# Mutating a minibinder against a Marininema DinB superfamily protein

The target is a DinB superfamily protein from Marininema.

Target sequence: MSQSFLIQHLLFTRDITIATLASTSEEIADVIPKTSTNNIRWHLGHILVTQDQLLFGKLQENSGIPEHYIALFGRDTSPSNWKETGGVPSLKELHTLLDSQKDRITNAFNDQLEKPLPKPFTVKSYTIETFGHMVAFATWHEGYHHGFINGLKRAVNEKNLWPAKA

Starting binder sequence: DDFDFDDFEFLNNLSDEEFELLMEASGKMQLYYFLLQSGKYSPEEEKRIYKLARKNFKILMKIEYGVEVN

This is the structural model for those sequences.
């Protein structure tokens, strides 16, 4: 039995996340360019936390990530608060958890994509009411954050942080 | 006390025009950075593609964070 295209697309997207992480140094991950509020480490952690909450929080399973990551990487957080929160993971720790999510998602959802969500929701005119819809939405969200990561990496690696410097 | 609605309520707070711009800019930014990584383009073409990627990044920063990027 072949794996669903929805799962294949999510896994492909996660492999891009992991490849981007693997090519990022610990020092570069913490750079916040003048015109940004977050850094690469934040975006990687945000992908991890958001996927856990979207896919596993709705199943009422135990989370596969440390609970304090919500305070580090959740919506409306920023690296400016990490010193007080503490426990910021290394890129190696994030890599391990991002990679392990692949198996968790495959094992949990391979035969569940048509199952209704306990709480459907709507984004504009799009209704997300099955686990398949949620997987597609989560895949889009991860790709959305790839854009920010790639923009940050390009600016930092080129040593010309945003040509918009006045 | 619903878990995780915080991450997506901002999307529903956008006007329809802002949401369409966000979706379009996100897709273009991802495409243009992918093209820059391909190595298939001349330096002149890469400069144009990079400007397009930055244009879309600026749109996303404004919509999501309220930040003007030069």
């Amino acid at each position: 039995m072949s794996q669903s295209f929805l799962i294949q697309h999510l896994l492909f997207t996660r492999d891009i996340t992991i490849a981007t992480l693997a090519s990022t140094s610990e020092e570069i991950a913490d750079v916040i360019p003048k015109t940004s509020t977050n850094n690469i480490r934040w975006h990687l952690g945000h992908i991890l936390v958001t996927q856990d909450q979207l896919l596993f929080g709705k199943l009422q399973e135990n989370s596969g990530i440390p609970e304090h990551y919500i305070a580090l990487f959740g919506r409306d957080t920023s690296p400016s608060n990490w010193k007080e929160t503490g426990g910021v993971p290394s890129l190696k720790e994030l890599h391990t958890l991002l990679d392990s999510q692949k198996d968790r998602i495959t094992n949990a959802f391979n035969d569940q994509l048509e199952k209704p969500l306990p709480k459907p929701f709507t984004v504009k005119s799009y209704t997300i009411e099955t686990f398949g819809h949620m997987v597609a939405f989560a895949t889009w969200h991860e790709g959305y954050h790839h854009g920010f990561i790639n923009g940050l990496k390009r600016a930092v690696n080129e040593k010309n942080l945003w040509p918009a410097k006045a | 006390d619903d878990f995780d609605f915080d991450d997506f309520e901002f999307l529903n707070n956008l006007s329809d025009e802002e949401f369409e711009l966000l979706m379009e800019a996100s897709g273009k930014m991802q495409l243009y950075y992918f093209l820059l990584q391909s190595g298939k383009y001349s330096p002149e073409e890469e400069k144009r593609i990079y400007k397009l990627a930055r244009k879309n990044f600026k749109i996303l920063m404004k919509i999501e964070y309220g930040v003007e990027v030069n």

Every structure here, like every gain, loss or tie, is a computational estimate rather than a measurement.

## The binder's second and third helices

The first mutant carries F19Q, in the binder's second helix. The starting design has no reliable placement on the target, so Phe19 has no known partners. The mutant is inferior by the score and is dropped. It cannot be placed reliably either, leaving no contacts to explain the result.

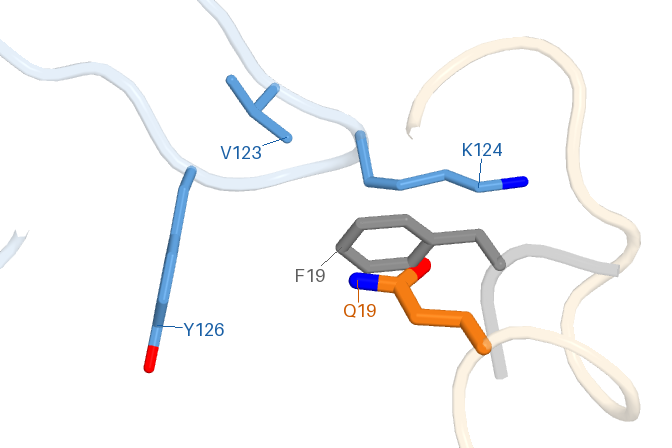
F19Q near target Val123, Lys124 and Tyr126, with the old side chain in gray, the new one in orange and the target's residues in blue. In every panel, a dashed line is a polar contact in that particular model; only those that persist from model to model count as bonds in the text.

L22I changes a leucine in the same helix, again with no contacts to go on. By the model, this mutant is about as likely to bind as the starting design. Its position on the target remains uncertain, and Leu22 stays.

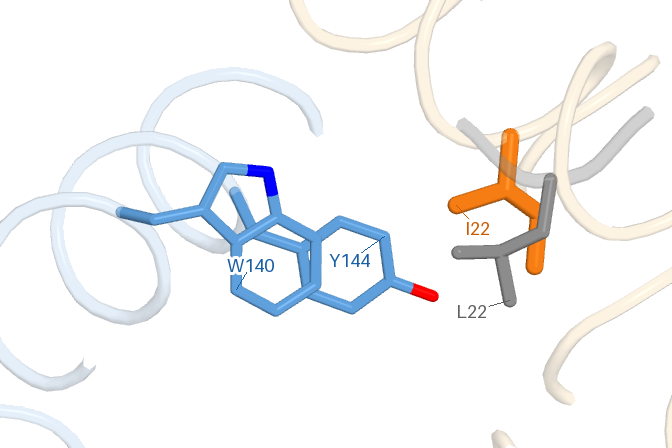
L22I near target Trp140 and Tyr144.

F57Y adds a hydroxyl to Phe57 in the third helix, whose partners are likewise undefined. The mutation is predicted to stabilize the complex, and the mutant becomes the best design so far. The binder now has a credible pose, with Tyr57 against target Phe148 and Gly151. Glycine leaves an open patch on a helix surface, which probably suits a flat ring, though that does not explain why tyrosine should beat phenylalanine.

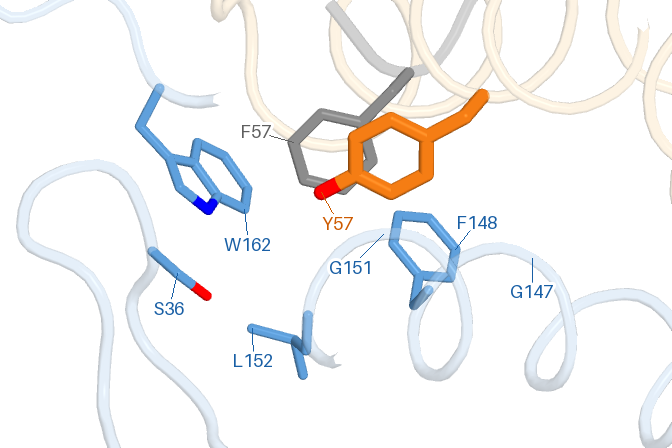
F57Y with target Phe148, Gly151 and their neighbors.

Further along the third helix, E64F replaces a glutamate that lies against target Tyr144 and hydrogen-bonds to it. This is predicted to impair binding severely, so Glu64 is retained. The mutant no longer settles into a dependable pose. Phenylalanine cannot reproduce the hydrogen bond, which suggests that this polar contact helps locate the helix.

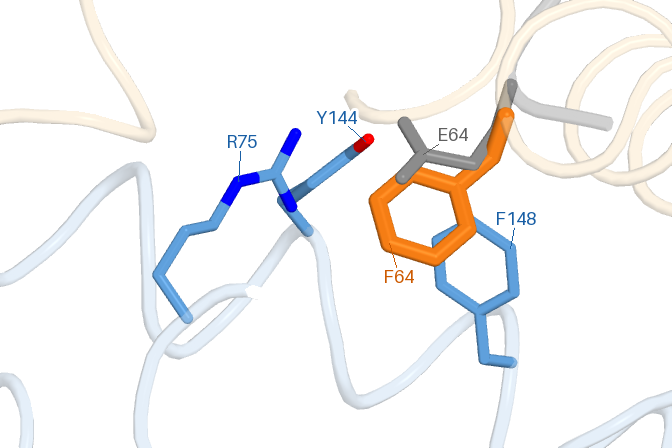
E64F with target Arg75, Tyr144 and Phe148.

The next mutant combines Q30N in the second helix with Y50D in the third. Gln30 rests on target Gly143, and Tyr50 on target Arg154. The pair is superior by the score, and both mutations enter the best design so far.

The shorter Asn30 hydrogen-bonds to the backbone of Gly143, while Asp50 stays against Arg154 and adds a salt bridge. The binder's N-terminus also gains contacts with target Lys58 and Leu59, although binder Leu60 leaves target Tyr144. Either new polar interaction could help, and this mutant cannot separate them.

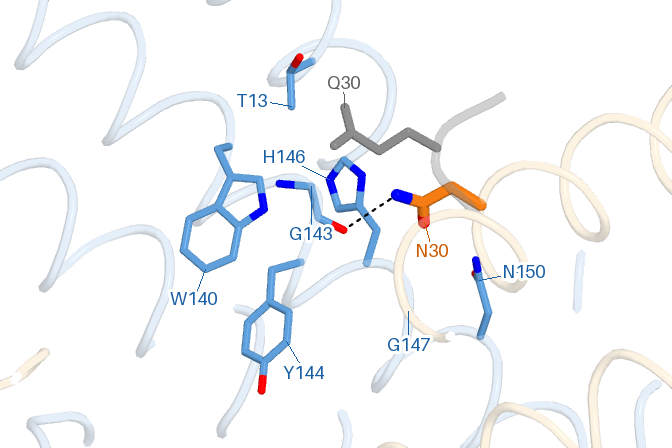
Q30N with target Gly143 and surrounding residues, including Trp140, Tyr144 and Gly147.

## The first helix and the surface around target Gly147

F10L removes a ring in the binder's first helix that lies against target Arg75. The model makes this mutant less likely to bind, and it is set aside. Leu10 finds no lasting partner, and binder Asp4 loses a backbone hydrogen bond to target Lys58. Nearby acidic residues pick up contacts, including a salt bridge from binder Glu9 to Arg75, but these apparently do not replace an aromatic face against the arginine.

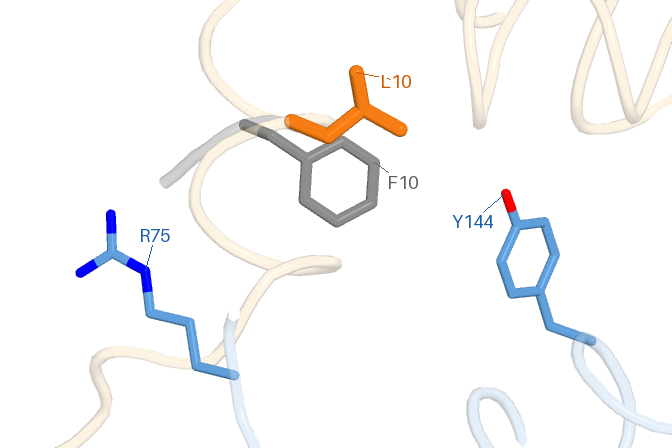
F10L with target Arg75 and Tyr144.

Y57L puts a branched aliphatic side chain where Tyr57 covers target Phe148 and Gly151. The mutation is predicted to destabilize the complex, so the tyrosine stays. Leu57 reaches only Phe148, and binder Met29, Leu60 and Glu64 each lose a contact, while binder Phe8 and Tyr33 each gain one. The ring's breadth probably helps seat both the second and third helices.

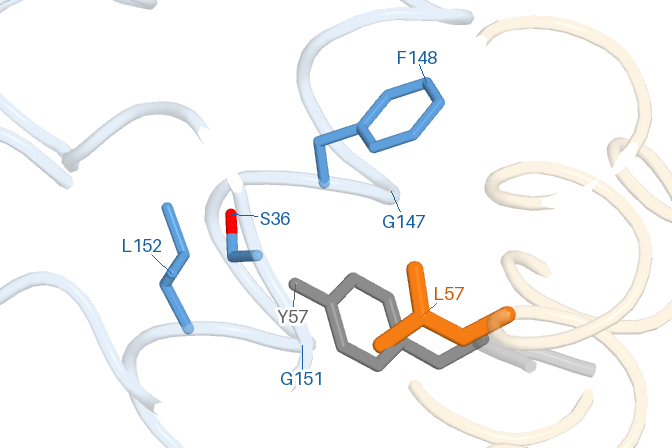
Y57L with target Phe148, Gly151 and nearby residues.

Near the binder's N-terminus, F3W enlarges Phe3, which touches target Lys58, Leu59, Leu117, Pro118, Lys119 and Met134. Predicted binding is essentially unchanged, and the mutation is not adopted. Trp3 keeps most of these partners but gives up Lys58 and Leu117. This patch seems to accept either ring without rewarding the larger one.

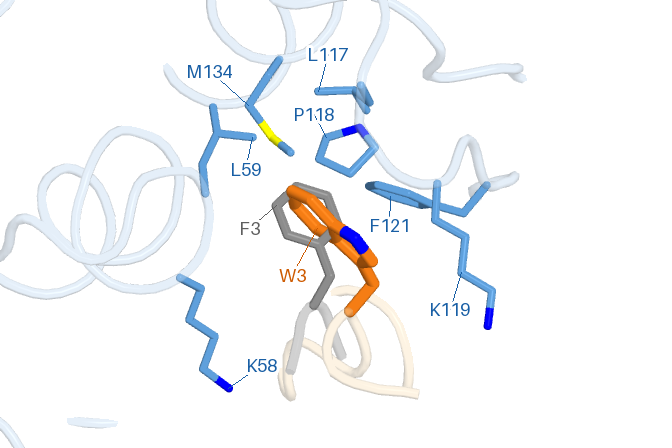
F3W with target Lys58, Leu59, Leu117, Pro118, Lys119, Phe121 and Met134.

In the second helix, M29Q exchanges a methionine lying across target Gly147 and Asn150 for an amide of similar length. The mutant is inferior by the score and is discarded. Gln29 keeps only Gly147, and binder Leu60 loses its own contact with that glycine, though binder Phe8 and Tyr33 find additional partners. A flexible nonpolar chain probably covers this spot better than an amide that gives up water without gaining a hydrogen bond.

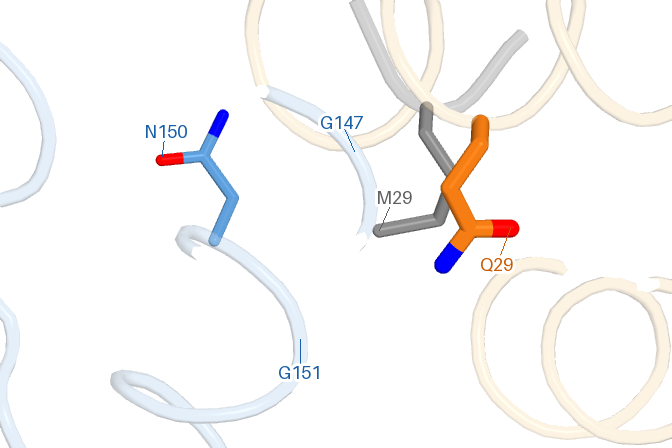
M29Q with target Gly147, Asn150 and Gly151.

F8Y adds a hydroxyl to Phe8, which sits in the first helix against target Leu54, Phe137 and His141. Binding is predicted to be impaired, and the mutation is not kept. Tyr8 lies against target Phe121 and Val123 instead, and the binder's N-terminus loses contacts with target Lys58 and Leu59. The longer, more polar ring may fit poorly in this largely hydrophobic site and displace the residues before it.

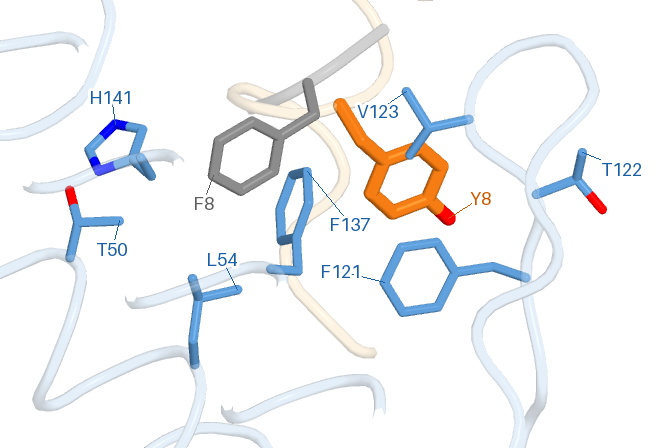
F8Y with target Leu54, Phe121, Val123, Phe137, His141 and their neighbors.

L60F introduces a ring in the third helix, where Leu60 touches target Gly147 and Phe148. By the model, the mutant is far less likely to bind, so Leu60 remains. Phe60 keeps Phe148 but trades Gly147 for target Tyr144, and binder Phe8 gains target Thr50. The helices presumably approach too closely here for a rigid ring, although the contacts alone do not account for so large a penalty.

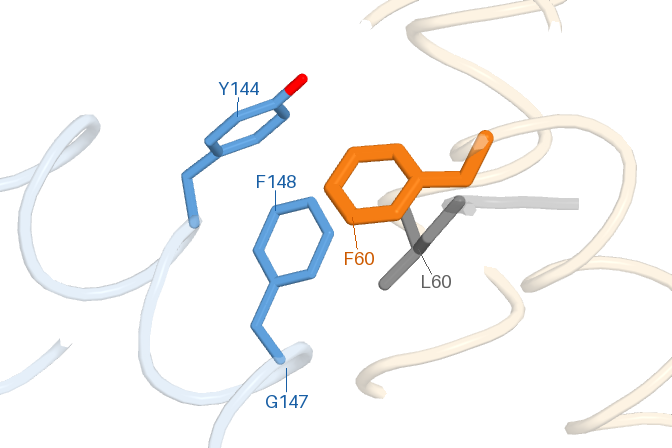
L60F with target Tyr144, Gly147 and Phe148.

## Around target Arg154 and the C-terminal tail

R54W replaces the binder's Arg54, in the third helix, which leans on target Arg154 and hydrogen-bonds to its backbone. The mutation is predicted to stabilize the complex greatly, and this mutant takes over as the best design so far.

Trp54 gives up the hydrogen bond but lies against both Arg154 and target Ala155, while binder Tyr33 gains target Trp162. The likely benefit is twofold: a positive charge is removed from beside another, and a broad indole arrives that can pair favorably with arginine and cover the neighboring alanine.

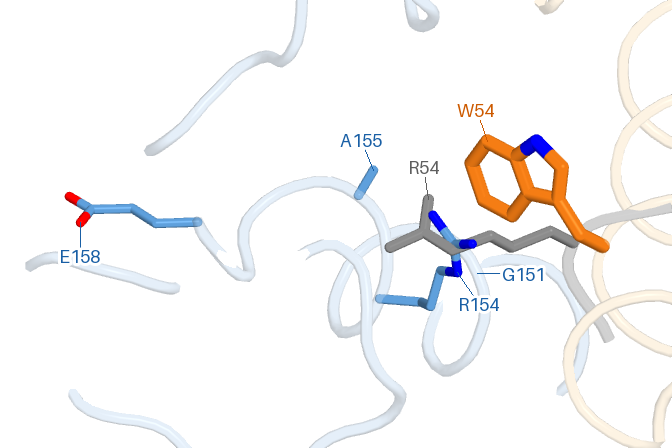
R54W with target Gly151, Arg154, Ala155 and Glu158.

Y57F takes the hydroxyl back off Tyr57, which still rests on target Phe148 and Gly151. The reversion is inferior by the score, and tyrosine is retained. Phe57 touches the same residues, so the contacts offer no explanation, but the preference agrees with the earlier comparison of these two rings.

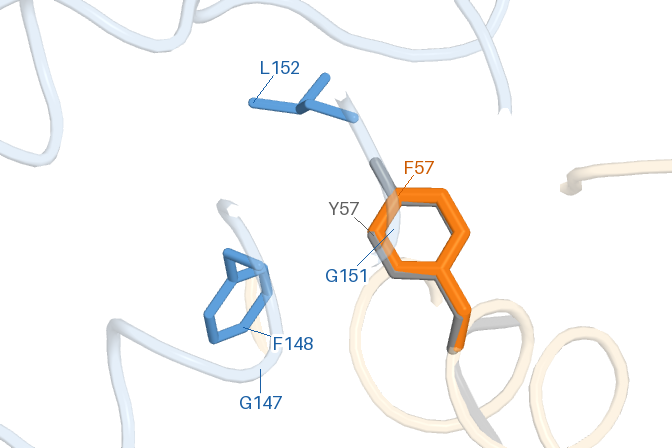
Y57F with target Gly147, Phe148, Gly151 and Leu152.

Q37D in the second helix comes together with A53V in the third. Gln37 touches Lys165 and Ala53 touches Trp162, both in the target's tail. The double mutant is predicted to impair binding, and neither change is carried forward. Asp37 has no persistent partner, and Val53 only grazes target Arg154. Binder Tyr33 also loses Trp162, and binder Tyr65 loses target His43. A looser hold on the tail may be responsible, but this mutant does not show which mutation causes it.

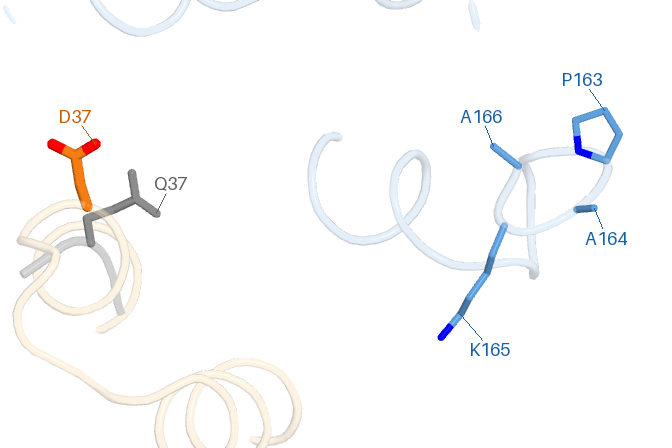
Q37D with target Pro163, Ala164, Lys165 and Ala166.

Q37D then appears alone, again shortening the glutamine that reaches target Lys165. This mutant is less likely to bind, by the model, and Gln37 stays. Despite its complementary charge, Asp37 makes no steady contact with the lysine, perhaps because it is too short. Binder Tyr33 again leaves Trp162, and contacts at the binder's N-terminus rearrange. Q37D is thus unfavorable by itself, while the effect of A53V remains unknown.

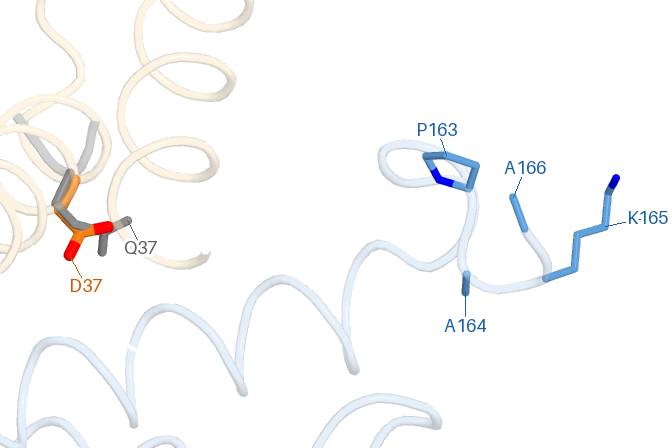
Q37D as a single mutation, beside target residues Pro163 to Ala166.

## The binder's first loop and the helices on either side

The next mutant pairs S15T, in the loop after the first helix, with Y57F. Ser15 only brushes target Lys124, while Tyr57 covers target Phe148 and Gly151. Together the mutations are predicted to destabilize the complex, and both are dropped. Thr15 remains marginal, and Phe57 adds target Trp162 to its partners, but binder Tyr33 loses that tryptophan and binder Phe10 loses target Arg75. Since Y57F is unfavorable alone, the result says little about S15T.

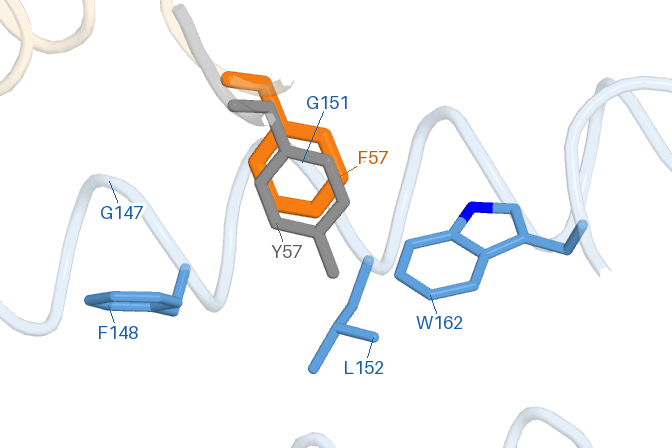
Y57F with target Gly147, Phe148, Gly151, Leu152 and Trp162.

D6M and L14V change the first helix and the loop together. Asp6 lies against target Arg75, and Leu14 makes a backbone hydrogen bond to target Lys124. The mutant is markedly inferior by the score and is rejected. Met6 hardly reaches Arg75, Val14 preserves the hydrogen bond, and binder Phe5 loses target Leu54 and Met134. Removing an acid beside the arginine could be costly, as could a beta-branched residue in the loop, but neither is tested alone.

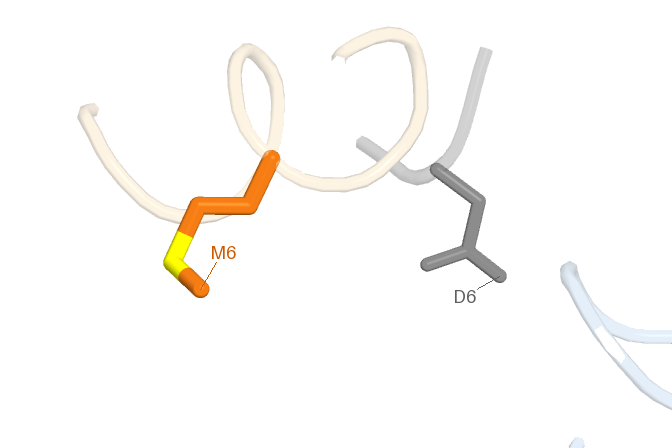
D6M, with the old binder laid onto the new pose and no target residue close enough to be drawn.

L22I returns in a design with a defined pose, where Leu22 rests on target Tyr144. This time the mutation is predicted to impair binding, so leucine is kept. Ile22 still touches Tyr144, and the contacts give no reason for the difference. Isoleucine's branching is less comfortable in a helix, a cost that may have been hidden when the binder had no settled position.

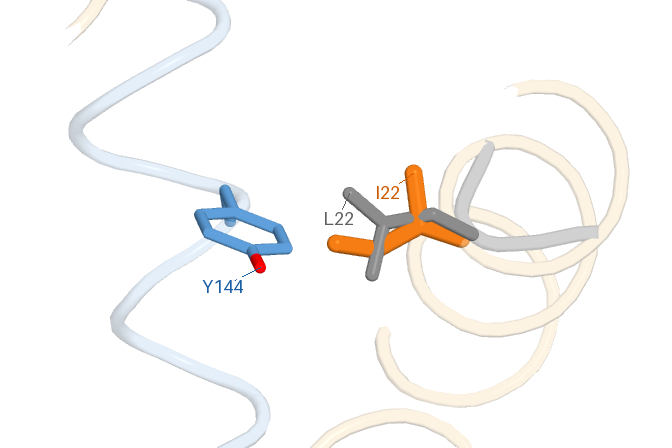
L22I with target Tyr144.

F8V shrinks Phe8, which in the best design so far touches target Leu54, Phe121, Val123, Ile128, Met134 and Phe137. The smaller residue is predicted to improve binding, and the mutation is adopted. Val8 retains only Phe121, Val123 and Phe137. Binder Phe5 also loses Phe121 and Met134, and binder Met29 loses target Asn150. Lost contacts do not explain a gain, but alongside F8Y the result suggests a crowded site where a compact nonpolar group fits more easily than a ring.

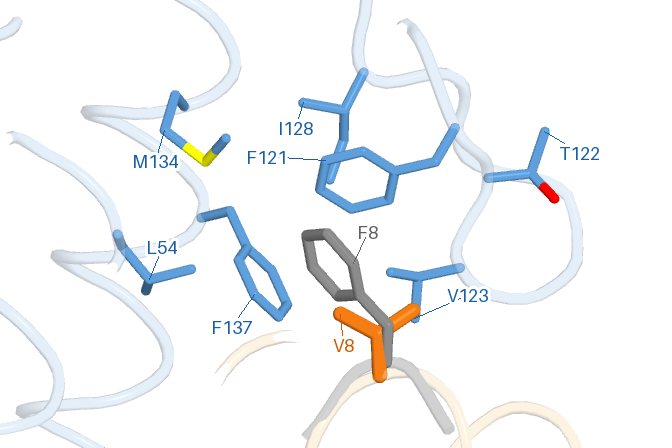
F8V with target Phe121, Val123, Phe137 and the surrounding residues.

## What the target wants from a binder

The F8V mutant is the best design overall. It carries F8V, Q30N, Y50D, R54W and F57Y, has a confidently modelled interface, and is far superior to the starting design by the score.

Final binder sequence: DDFDFDDVEFLNNLSDEEFELLMEASGKMNLYYFLLQSGKYSPEEEKRIDKLAWKNYKILMKIEYGVEVN

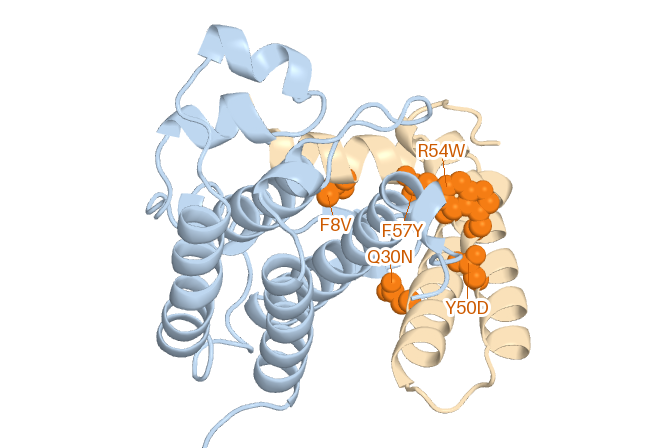
The whole final complex, with the target in pale blue, the binder in pale orange and the side chains that differ from the start as orange spheres.

The predictions favor close coverage of the target helix running from Phe137 to Ala155, with side chains sized to each spot. Binder position 57 prefers tyrosine over target Phe148 and Gly151, and position 54 strongly prefers tryptophan to arginine beside target Arg154 and Ala155. Binder Met29 and Leu60 give nonpolar cover to target Gly147, and binder Leu22 rests on target Tyr144.

The favored polar residues have definite partners. Binder Glu64 hydrogen-bonds to target Tyr144 and, like binder Asp7, forms a salt bridge with target Arg75. Binder Asn30 and Asp50, supported only as a pair, engage the backbone of target Gly143 and the charge of target Arg154.

In the binder's first helix, the predictions favor a small hydrophobic residue at position 8 against target Phe121, Val123 and Phe137, and an aromatic ring at position 10 against target Arg75. Binder Leu11, Asn12 and Asp16 extend the modelled interface along target residues 122 to 124, though no mutant tests them.

Above all, the predictions argue against phenylalanine at binder positions 60 and 64, and against combining D6M with L14V. They also disfavor tyrosine at 8, leucine at 10, isoleucine at 22, glutamine at 29, aspartate at 37, and leucine or phenylalanine at 57.